# A nanobody against a PqqD family protein

The target was a PqqD family protein from Pseudomonadota: MQYRPNEPDVVSEILDGEAVVIHLQSGTYYSLRDAALDVWQGLAAGWTADDIAACLADDAGVARESVAEPVADFVAQLVAEELVVPYATAGRDAARPFAPRGVFAAPQLQKFTDMQEMLLIDPIHEVTEAGWPIKNPKAE

The starting nanobody, numbered sequentially along its chain: EVQLVESGGGLVQAGGSLRLFCAASGFTISGYFMAWLRQAPGKRREWVALITDRGYTSYADSVKDRFTISRDNAKNTVSLQMNSLKPEDTAIYFCARLRLLDVQLWGQGTQVTVSS

Modelled complex:
């Protein structure tokens, strides 16, 4: 029932309310925000899906049963994408690993199958007749 | 003041090898994911290789097993070893600093030309 990030094959970077999760073997990557980020951080801290869902429901002032299934479904998606693996643990972090939000929406796993799409510069504004960039519009 | 400078490009025969270097100044690379991108004439910019802050790597399918990205945090550099080069590897190669897989900073690039 407990899961952990599938390190070292799966790595992540968390900043400003977003996690980017990368499966290094496949080159797929994922963007996690809001409840998805909270679940990711909770699993990394050794919390169960049930504990995370209870915490999210309490934060949002909603019934736990309205949160439990969306959270469990999301964790199943993480398992199917091999982003987390089953793991036995002696315990979990006592401190909650994510800040309260006050609202709940079903966590979403935004998947990208090619880092090319994330790293593309918009060519409409910078393409020359020779096809070479004259500047990178994202280099600001 | 904050910049990335690529070097090591040039003309090489197909099947040959070349090593690119990227020097960072005005910041330290140790906390960042770094990448190599490339752009050929008339084509979209494409990613080539990525290296995490802890040294784990990922490669585009087109360069897997031929290219190796590495970092030297002490020298504040990133490099790209390119082996078994093909004419389709001809491009300007850019070193990039990433955050959340978003390019924050990239250099002016270094030209690699692979002749048949």
């Amino acid at each position: 029932m407990q899961y952990r990030p599938n390190e070292p094959d799966v790595v992540s970077e968390i900043l400003d309310g977003e996690a980017v999760v990368i499966h290094l073997q496949s080159g797929t990557y994922y963007s996690l925000r809001d409840a998805a980020l909270d679940v990711w951080q909770g699993l990394a801290a050794g919390w169960t899906a049930d504990d995370i869902a209870a915490c999210l429901a309490d934060d949002a002032g909603v019934a736990r049963e309205s949160v439990a299934e969306p959270v469990a479904d999301f964790v199943a998606q993480l398992v199917a994408e091999e982003l987390v693996v089953p793991y036995a643990t002696a315990g979990r972090d006592a401190a909650r690993p994510f800040a309260p939000r006050g609202v709940f929406a079903a966590p979403q796993l935004q998947k990208f199958t090619d880092m090319q799409e994330m790293l593309l510069i918009d060519p409409i504004h910078e393409v020359t007749e020779a096809g070479w960039p004259i500047k990178n519009p994202k280099a600001e | 003041e904050v910049q990335l400078v690529e070097s090591g490009g040039g003309l090489v025969q197909a099947g040959g090898s070349l090593r690119l270097f990227c020097a960072a100044s005005g910041f330290t690379i140790s906390g960042y994911f770094m990448a190599w991108l490339r752009q050929a004439p008339g084509k979209r910019r494409e990613w080539v290789a990525l290296i995490t802050d802890r040294g784990y790597t990922s490669y585009a399918d087109s360069v897997k097993d031929r290219f190796t990205i590495s970092r030297d945090n002490a020298k504040n550099t990133v490099s790209l070893q390119m082996n078994s080069l093909k004419p389709e590897d001809t491009a300007i190669y850019f070193c990039a600093r990433l955050r959340l897989l978003d390019v924050q900073l990239w250099g002016q690039g270094t030209q690699v030309t692979v002749s048949s």

All structures and binding effects described here were computed, and none was measured.

## CDR3 and CDR2 against the target's strands

Arg99Gly was predicted to be very harmful. In the starting design, which served as the parent, this CDR3 arginine formed a salt bridge with target Glu13 and lay against target Leu15. The variant could not be docked reliably, probably because glycine offers neither charge nor a packing surface and also loosens the loop.

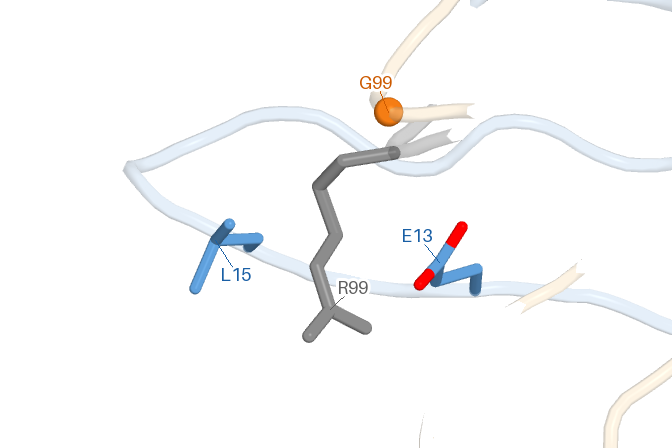
Arg99Gly overlaid on the parent's pose near target Glu13 and Leu15, with the old side chain gray, the new one orange and target residues blue. These views use one predicted model apiece and draw its polar contacts as dashes; the description keeps to bonds found in a majority of the models.

Thr52Phe ranked worse than the parent. The small CDR2 threonine had rested against target Val11, and with phenylalanine the binding mode became uncertain. The ring may have been too bulky for that space.

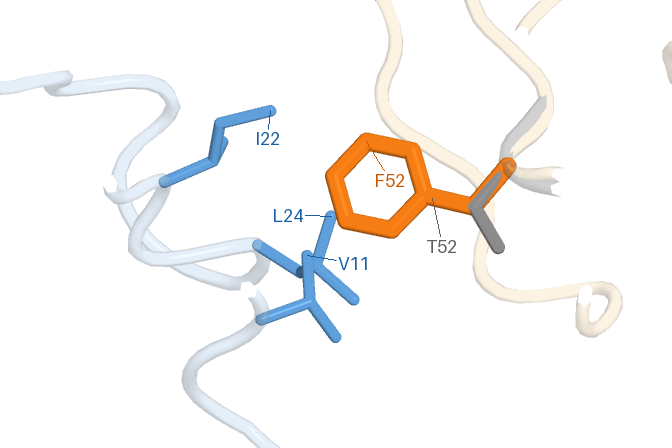
Thr52Phe overlaid on the parent's pose, with target Val11, Ile22 and Leu24.

With Leu100Tyr, predicted affinity was far lower. The CDR3 leucine had hydrogen-bonded through its backbone to target Glu13 while nestling against that residue, Leu15 and Val20. No dependable complex emerged, suggesting that a large, polar-tipped ring could not sit there without disturbing the backbone.

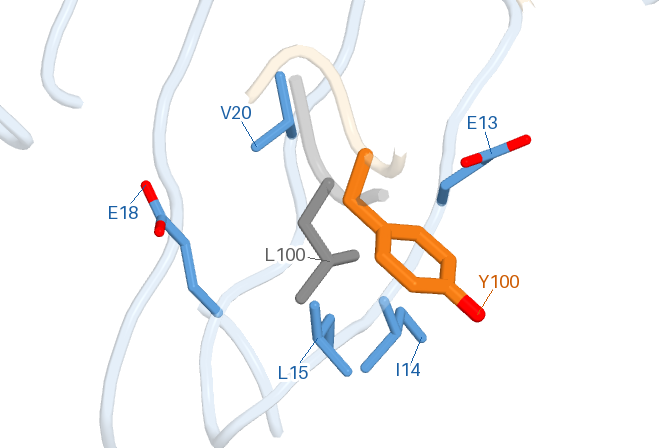
Leu100Tyr with target Glu13, Leu15, Glu18 and Val20.

Ser58Arg, in CDR2, was predicted to be harmless but no improvement, so it was not kept. Serine had contacted target Leu24, and arginine also reached target Gly27 as the nanobody moved. The position evidently had room for a longer side chain.

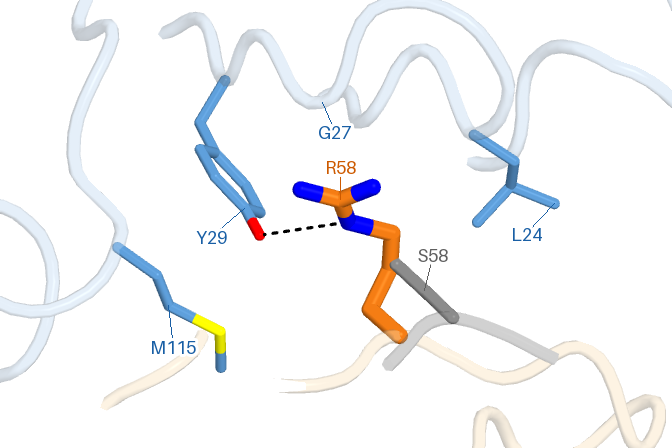
Ser58Arg with target Leu24, Gly27, Tyr29 and Met115.

Leu101Thr was expected to reduce affinity sharply. This CDR3 leucine had occupied a hydrophobic patch formed by target Val20, Ile22, Tyr29 and Met115. The variant found no convincing placement, perhaps because the shorter, more polar threonine matched the patch poorly.

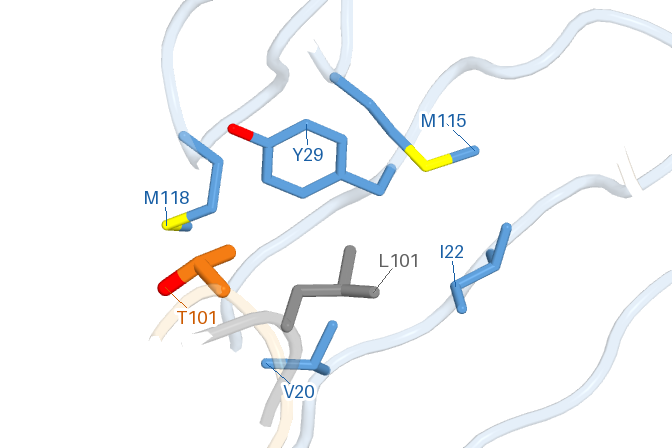
Leu101Thr overlaid on the parent's pose, with target Val20, Ile22, Tyr29 and Met115.

Thr52Asp + Leu101Pro + Val103Arg ranked far worse, and its binding mode was unresolved. The substitutions put a charge beside target Val11, removed the leucine from the hydrophobic patch, and replaced a valine that only grazed target Leu119, Asn136 and Lys138. Losing the leucine may have been enough, but the effects could not be separated.

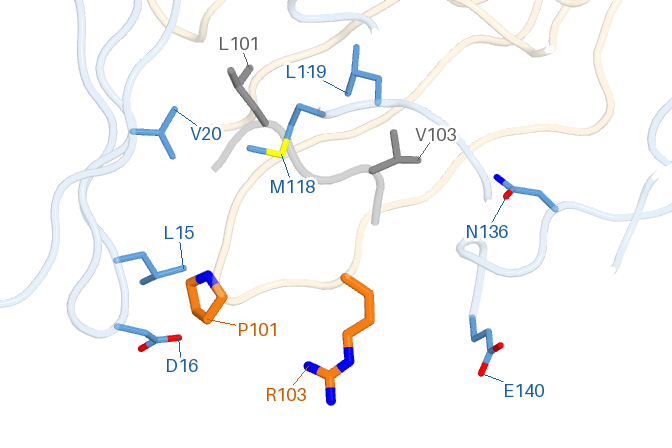
Leu101Pro and Val103Arg overlaid on the parent's pose, with target Leu15, Val20, Met118 and Leu119.

## CDR2 and the target's loops

Tyr56Trp + Ser58Trp + Asp102Lys was predicted to be very helpful and became the new parent. Tyr56 had contacted target Pro8 and Leu24, whereas Trp56 covered Pro8 and Val11. Trp58 kept the serine's contact with target Leu24 and added Gly27 and Met115. Lys102 brushed target Met118, where the aspartate had made no lasting contact.

The nanobody also repositioned, and its framework Arg45 lost a backbone hydrogen bond to target Gln116. The broad tryptophan rings plausibly buried more nonpolar surface, and lysine may have suited this acidic target better than aspartate, but no single substitution could be credited.

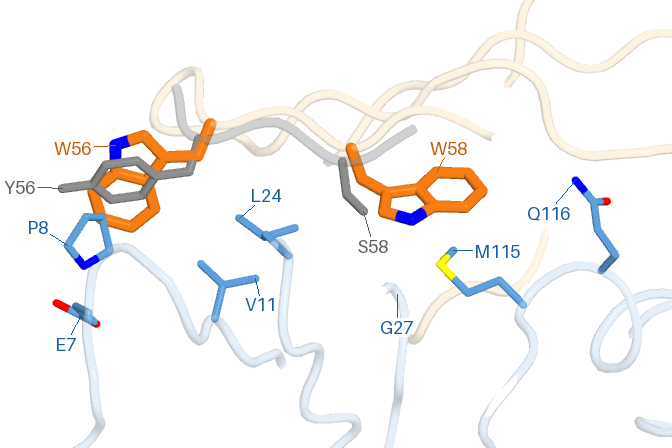
Tyr56Trp and Ser58Trp with target Pro8, Val11, Leu24, Gly27 and Met115.

## Around target Glu13

Predicted affinity was far lower for Phe33Tyr + Arg99Tyr + Leu100Pro. In the parent, CDR1 Phe33 lay against target Val11, Glu13 and Ile22, while Arg99 and Leu100 held Glu13 by a salt bridge and a backbone hydrogen bond. Tyrosine lacks arginine's charge and proline has no backbone NH, so the unreliable docking may have reflected a lost grip on Glu13. The part played by Phe33Tyr remained unknown.

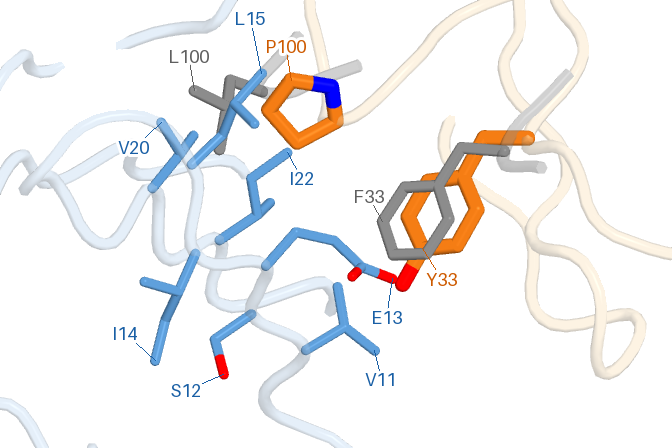
Leu100Pro and Phe33Tyr with target Val11, Glu13, Leu15, Val20 and Ile22.

Leu98Arg ranked far worse and yielded no trustworthy complex. The leucine had only skimmed target Glu13, so lost contacts did not explain the result. It may instead have supported the shape of CDR3.

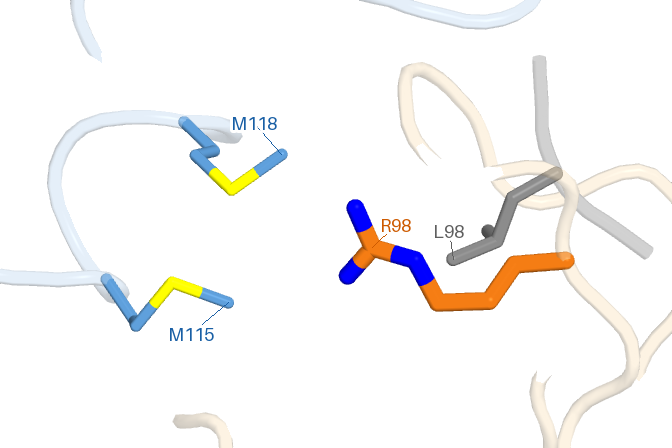
Leu98Arg with target Met115 and Met118.

Phe33Ser + Thr52Ser + Leu105Val was predicted to be very harmful, leaving the binding mode in doubt. The serines removed the ring beside target Val11, Glu13 and Ile22 and trimmed the threonine beside Val11. Binder Leu105 had made no consistent contact. Reduced packing was a likely cause, though no substitution was isolated.

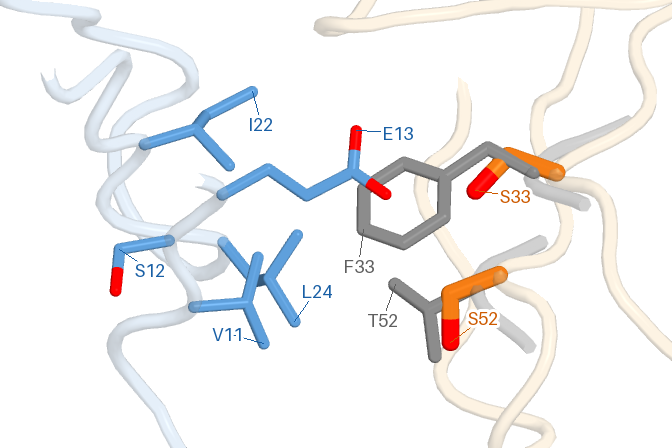
Phe33Ser and Thr52Ser with target Val11, Glu13, Ile22 and Leu24.

## CDR2 and the edge of the interface

Thr52Asn + Arg54Phe + Leu101Ser was expected to reduce affinity greatly. It altered the contact with target Val11, removed a salt bridge to target Glu7, and put a small polar residue against target Val20, Ile22, Tyr29 and Met118. The variant could not be placed with certainty, echoing the earlier losses of Leu101, although all three changes may have contributed.

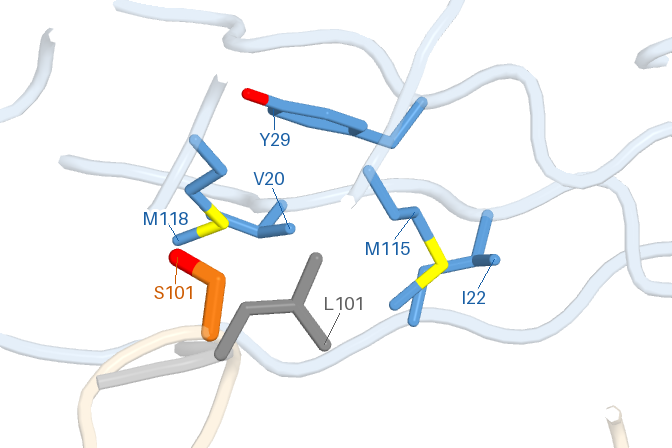
Leu101Ser overlaid on the parent's pose, with target Val20, Ile22, Tyr29 and Met118.

Arg54Lys left predicted affinity about the same and was not carried forward. The salt bridge to target Glu7 faded to a marginal contact, while the nanobody shifted and its framework Arg45 and Trp106 met target Ile124. Either the bridge mattered little or the new contacts compensated.

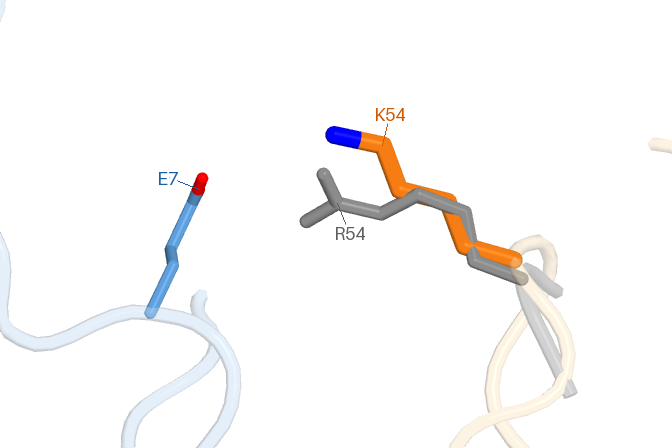
Arg54Lys with target Glu7.

Thr57Ala ranked better and became the parent. Both threonine and alanine made only glancing contact with target Leu24, so direct contacts did not account for the gain. The binding orientation changed, and the smaller residue may have let the neighbouring tryptophans settle differently.

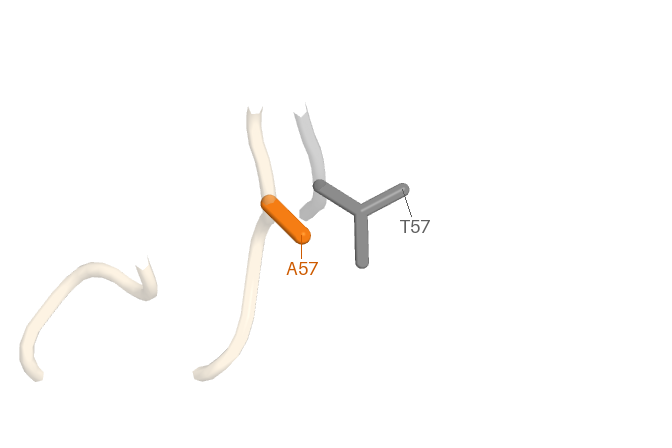
Thr57Ala, with no target residue close enough to be drawn.

## CDR1 and CDR3 over the target's strands

Phe33Trp was expected to enhance affinity and was carried forward. In this parent, phenylalanine contacted only target Val11, whereas tryptophan spread across Val11, Ser12, Glu13 and Ile22. The nanobody adjusted and its Trp56 lost contact with target Glu7, but wider coverage of the strands apparently outweighed that.

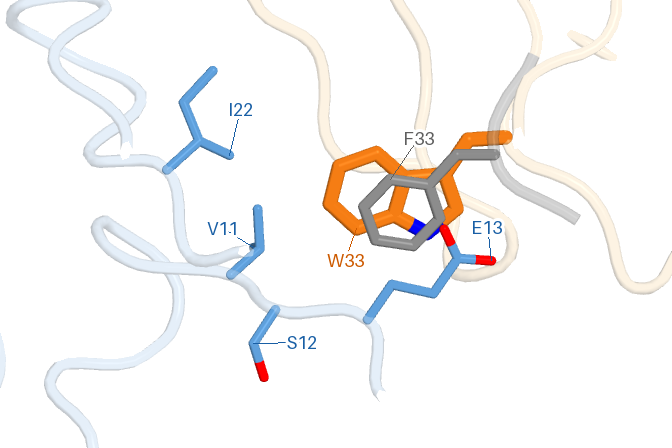
Phe33Trp with target Val11, Ser12, Glu13 and Ile22.

For Thr52Arg + Leu101Phe + Gln104Asn, predicted affinity was far lower and the docking was ambiguous. Larger residues replaced the threonine beside target Val11 and the leucine against target Val20, Tyr29, Met115 and Met118. Binder Gln104 had no stable contact to lose. Crowding at either of the first two sites was plausible.

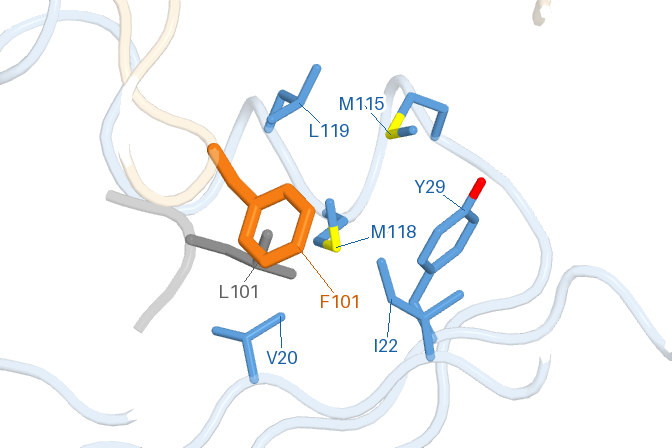
Leu101Phe with target Val20, Ile22, Tyr29, Met115 and Met118.

Leu101Phe alone also ranked far worse. The ring stayed against target Tyr29, Met115 and Met118 but exchanged Val20 for Ile22. As the nanobody moved, its Arg45 gained contact with target Trp132 and its Trp47 lost target Met118. Since smaller and larger replacements both fared badly, the patch seemed to select for leucine's shape as well as its hydrophobicity.

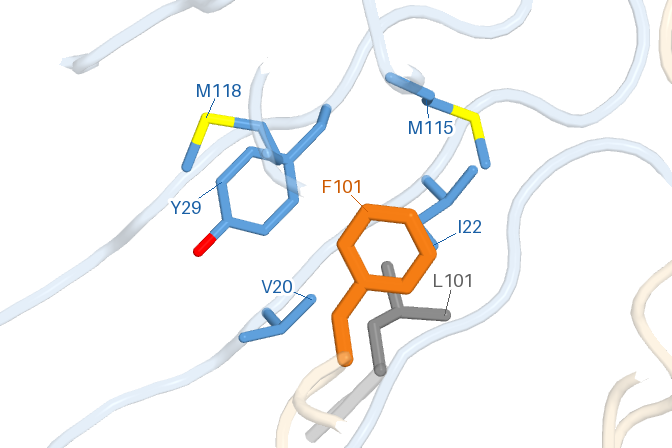
Leu101Phe with target Val20, Ile22, Tyr29, Met115 and Met118.

## The whole interface

The best design carried Phe33Trp + Tyr56Trp + Thr57Ala + Ser58Trp + Asp102Lys. It ranked far better than the start, and its interface was predicted with confidence.

Its sequence was: EVQLVESGGGLVQAGGSLRLFCAASGFTISGYWMAWLRQAPGKRREWVALITDRGWAWYADSVKDRFTISRDNAKNTVSLQMNSLKPEDTAIYFCARLRLLKVQLWGQGTQVTVSS

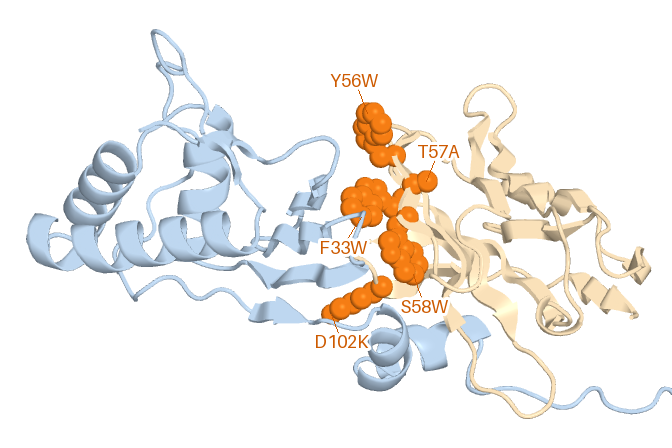
The final complex, with the target pale blue, the nanobody pale orange and the side chains that differ from the start as orange spheres.

The predictions favored a CDR3 core of Arg99, pairing with target Glu13, and Leu100, hydrogen-bonding to Glu13 through its backbone and contacting target Leu15 and Val20. Beside them, Leu101 fitted among target Val20, Tyr29, Met115 and Met118. Framework Leu37, Arg44 and Trp47 met the target's helical stretch from Met115 to Leu120, but were never varied.

Around that core, the predictions favored broad aromatic side chains: Trp33 over target Val11 to Glu13, Trp56 over target Pro8 and Val11, and Trp58 over target Leu24, Gly27 and Met115. The last two were supported only jointly with Lys102, which ended up against target His125. Small residues suited binder positions 52 (threonine) and 57 (alanine), and position 54 tolerated lysine.

The changes to avoid, according to the predictions, were removing Arg99, putting arginine at 98, placing aromatic rings at 52, 100 or 101, and making 101 smaller or more polar.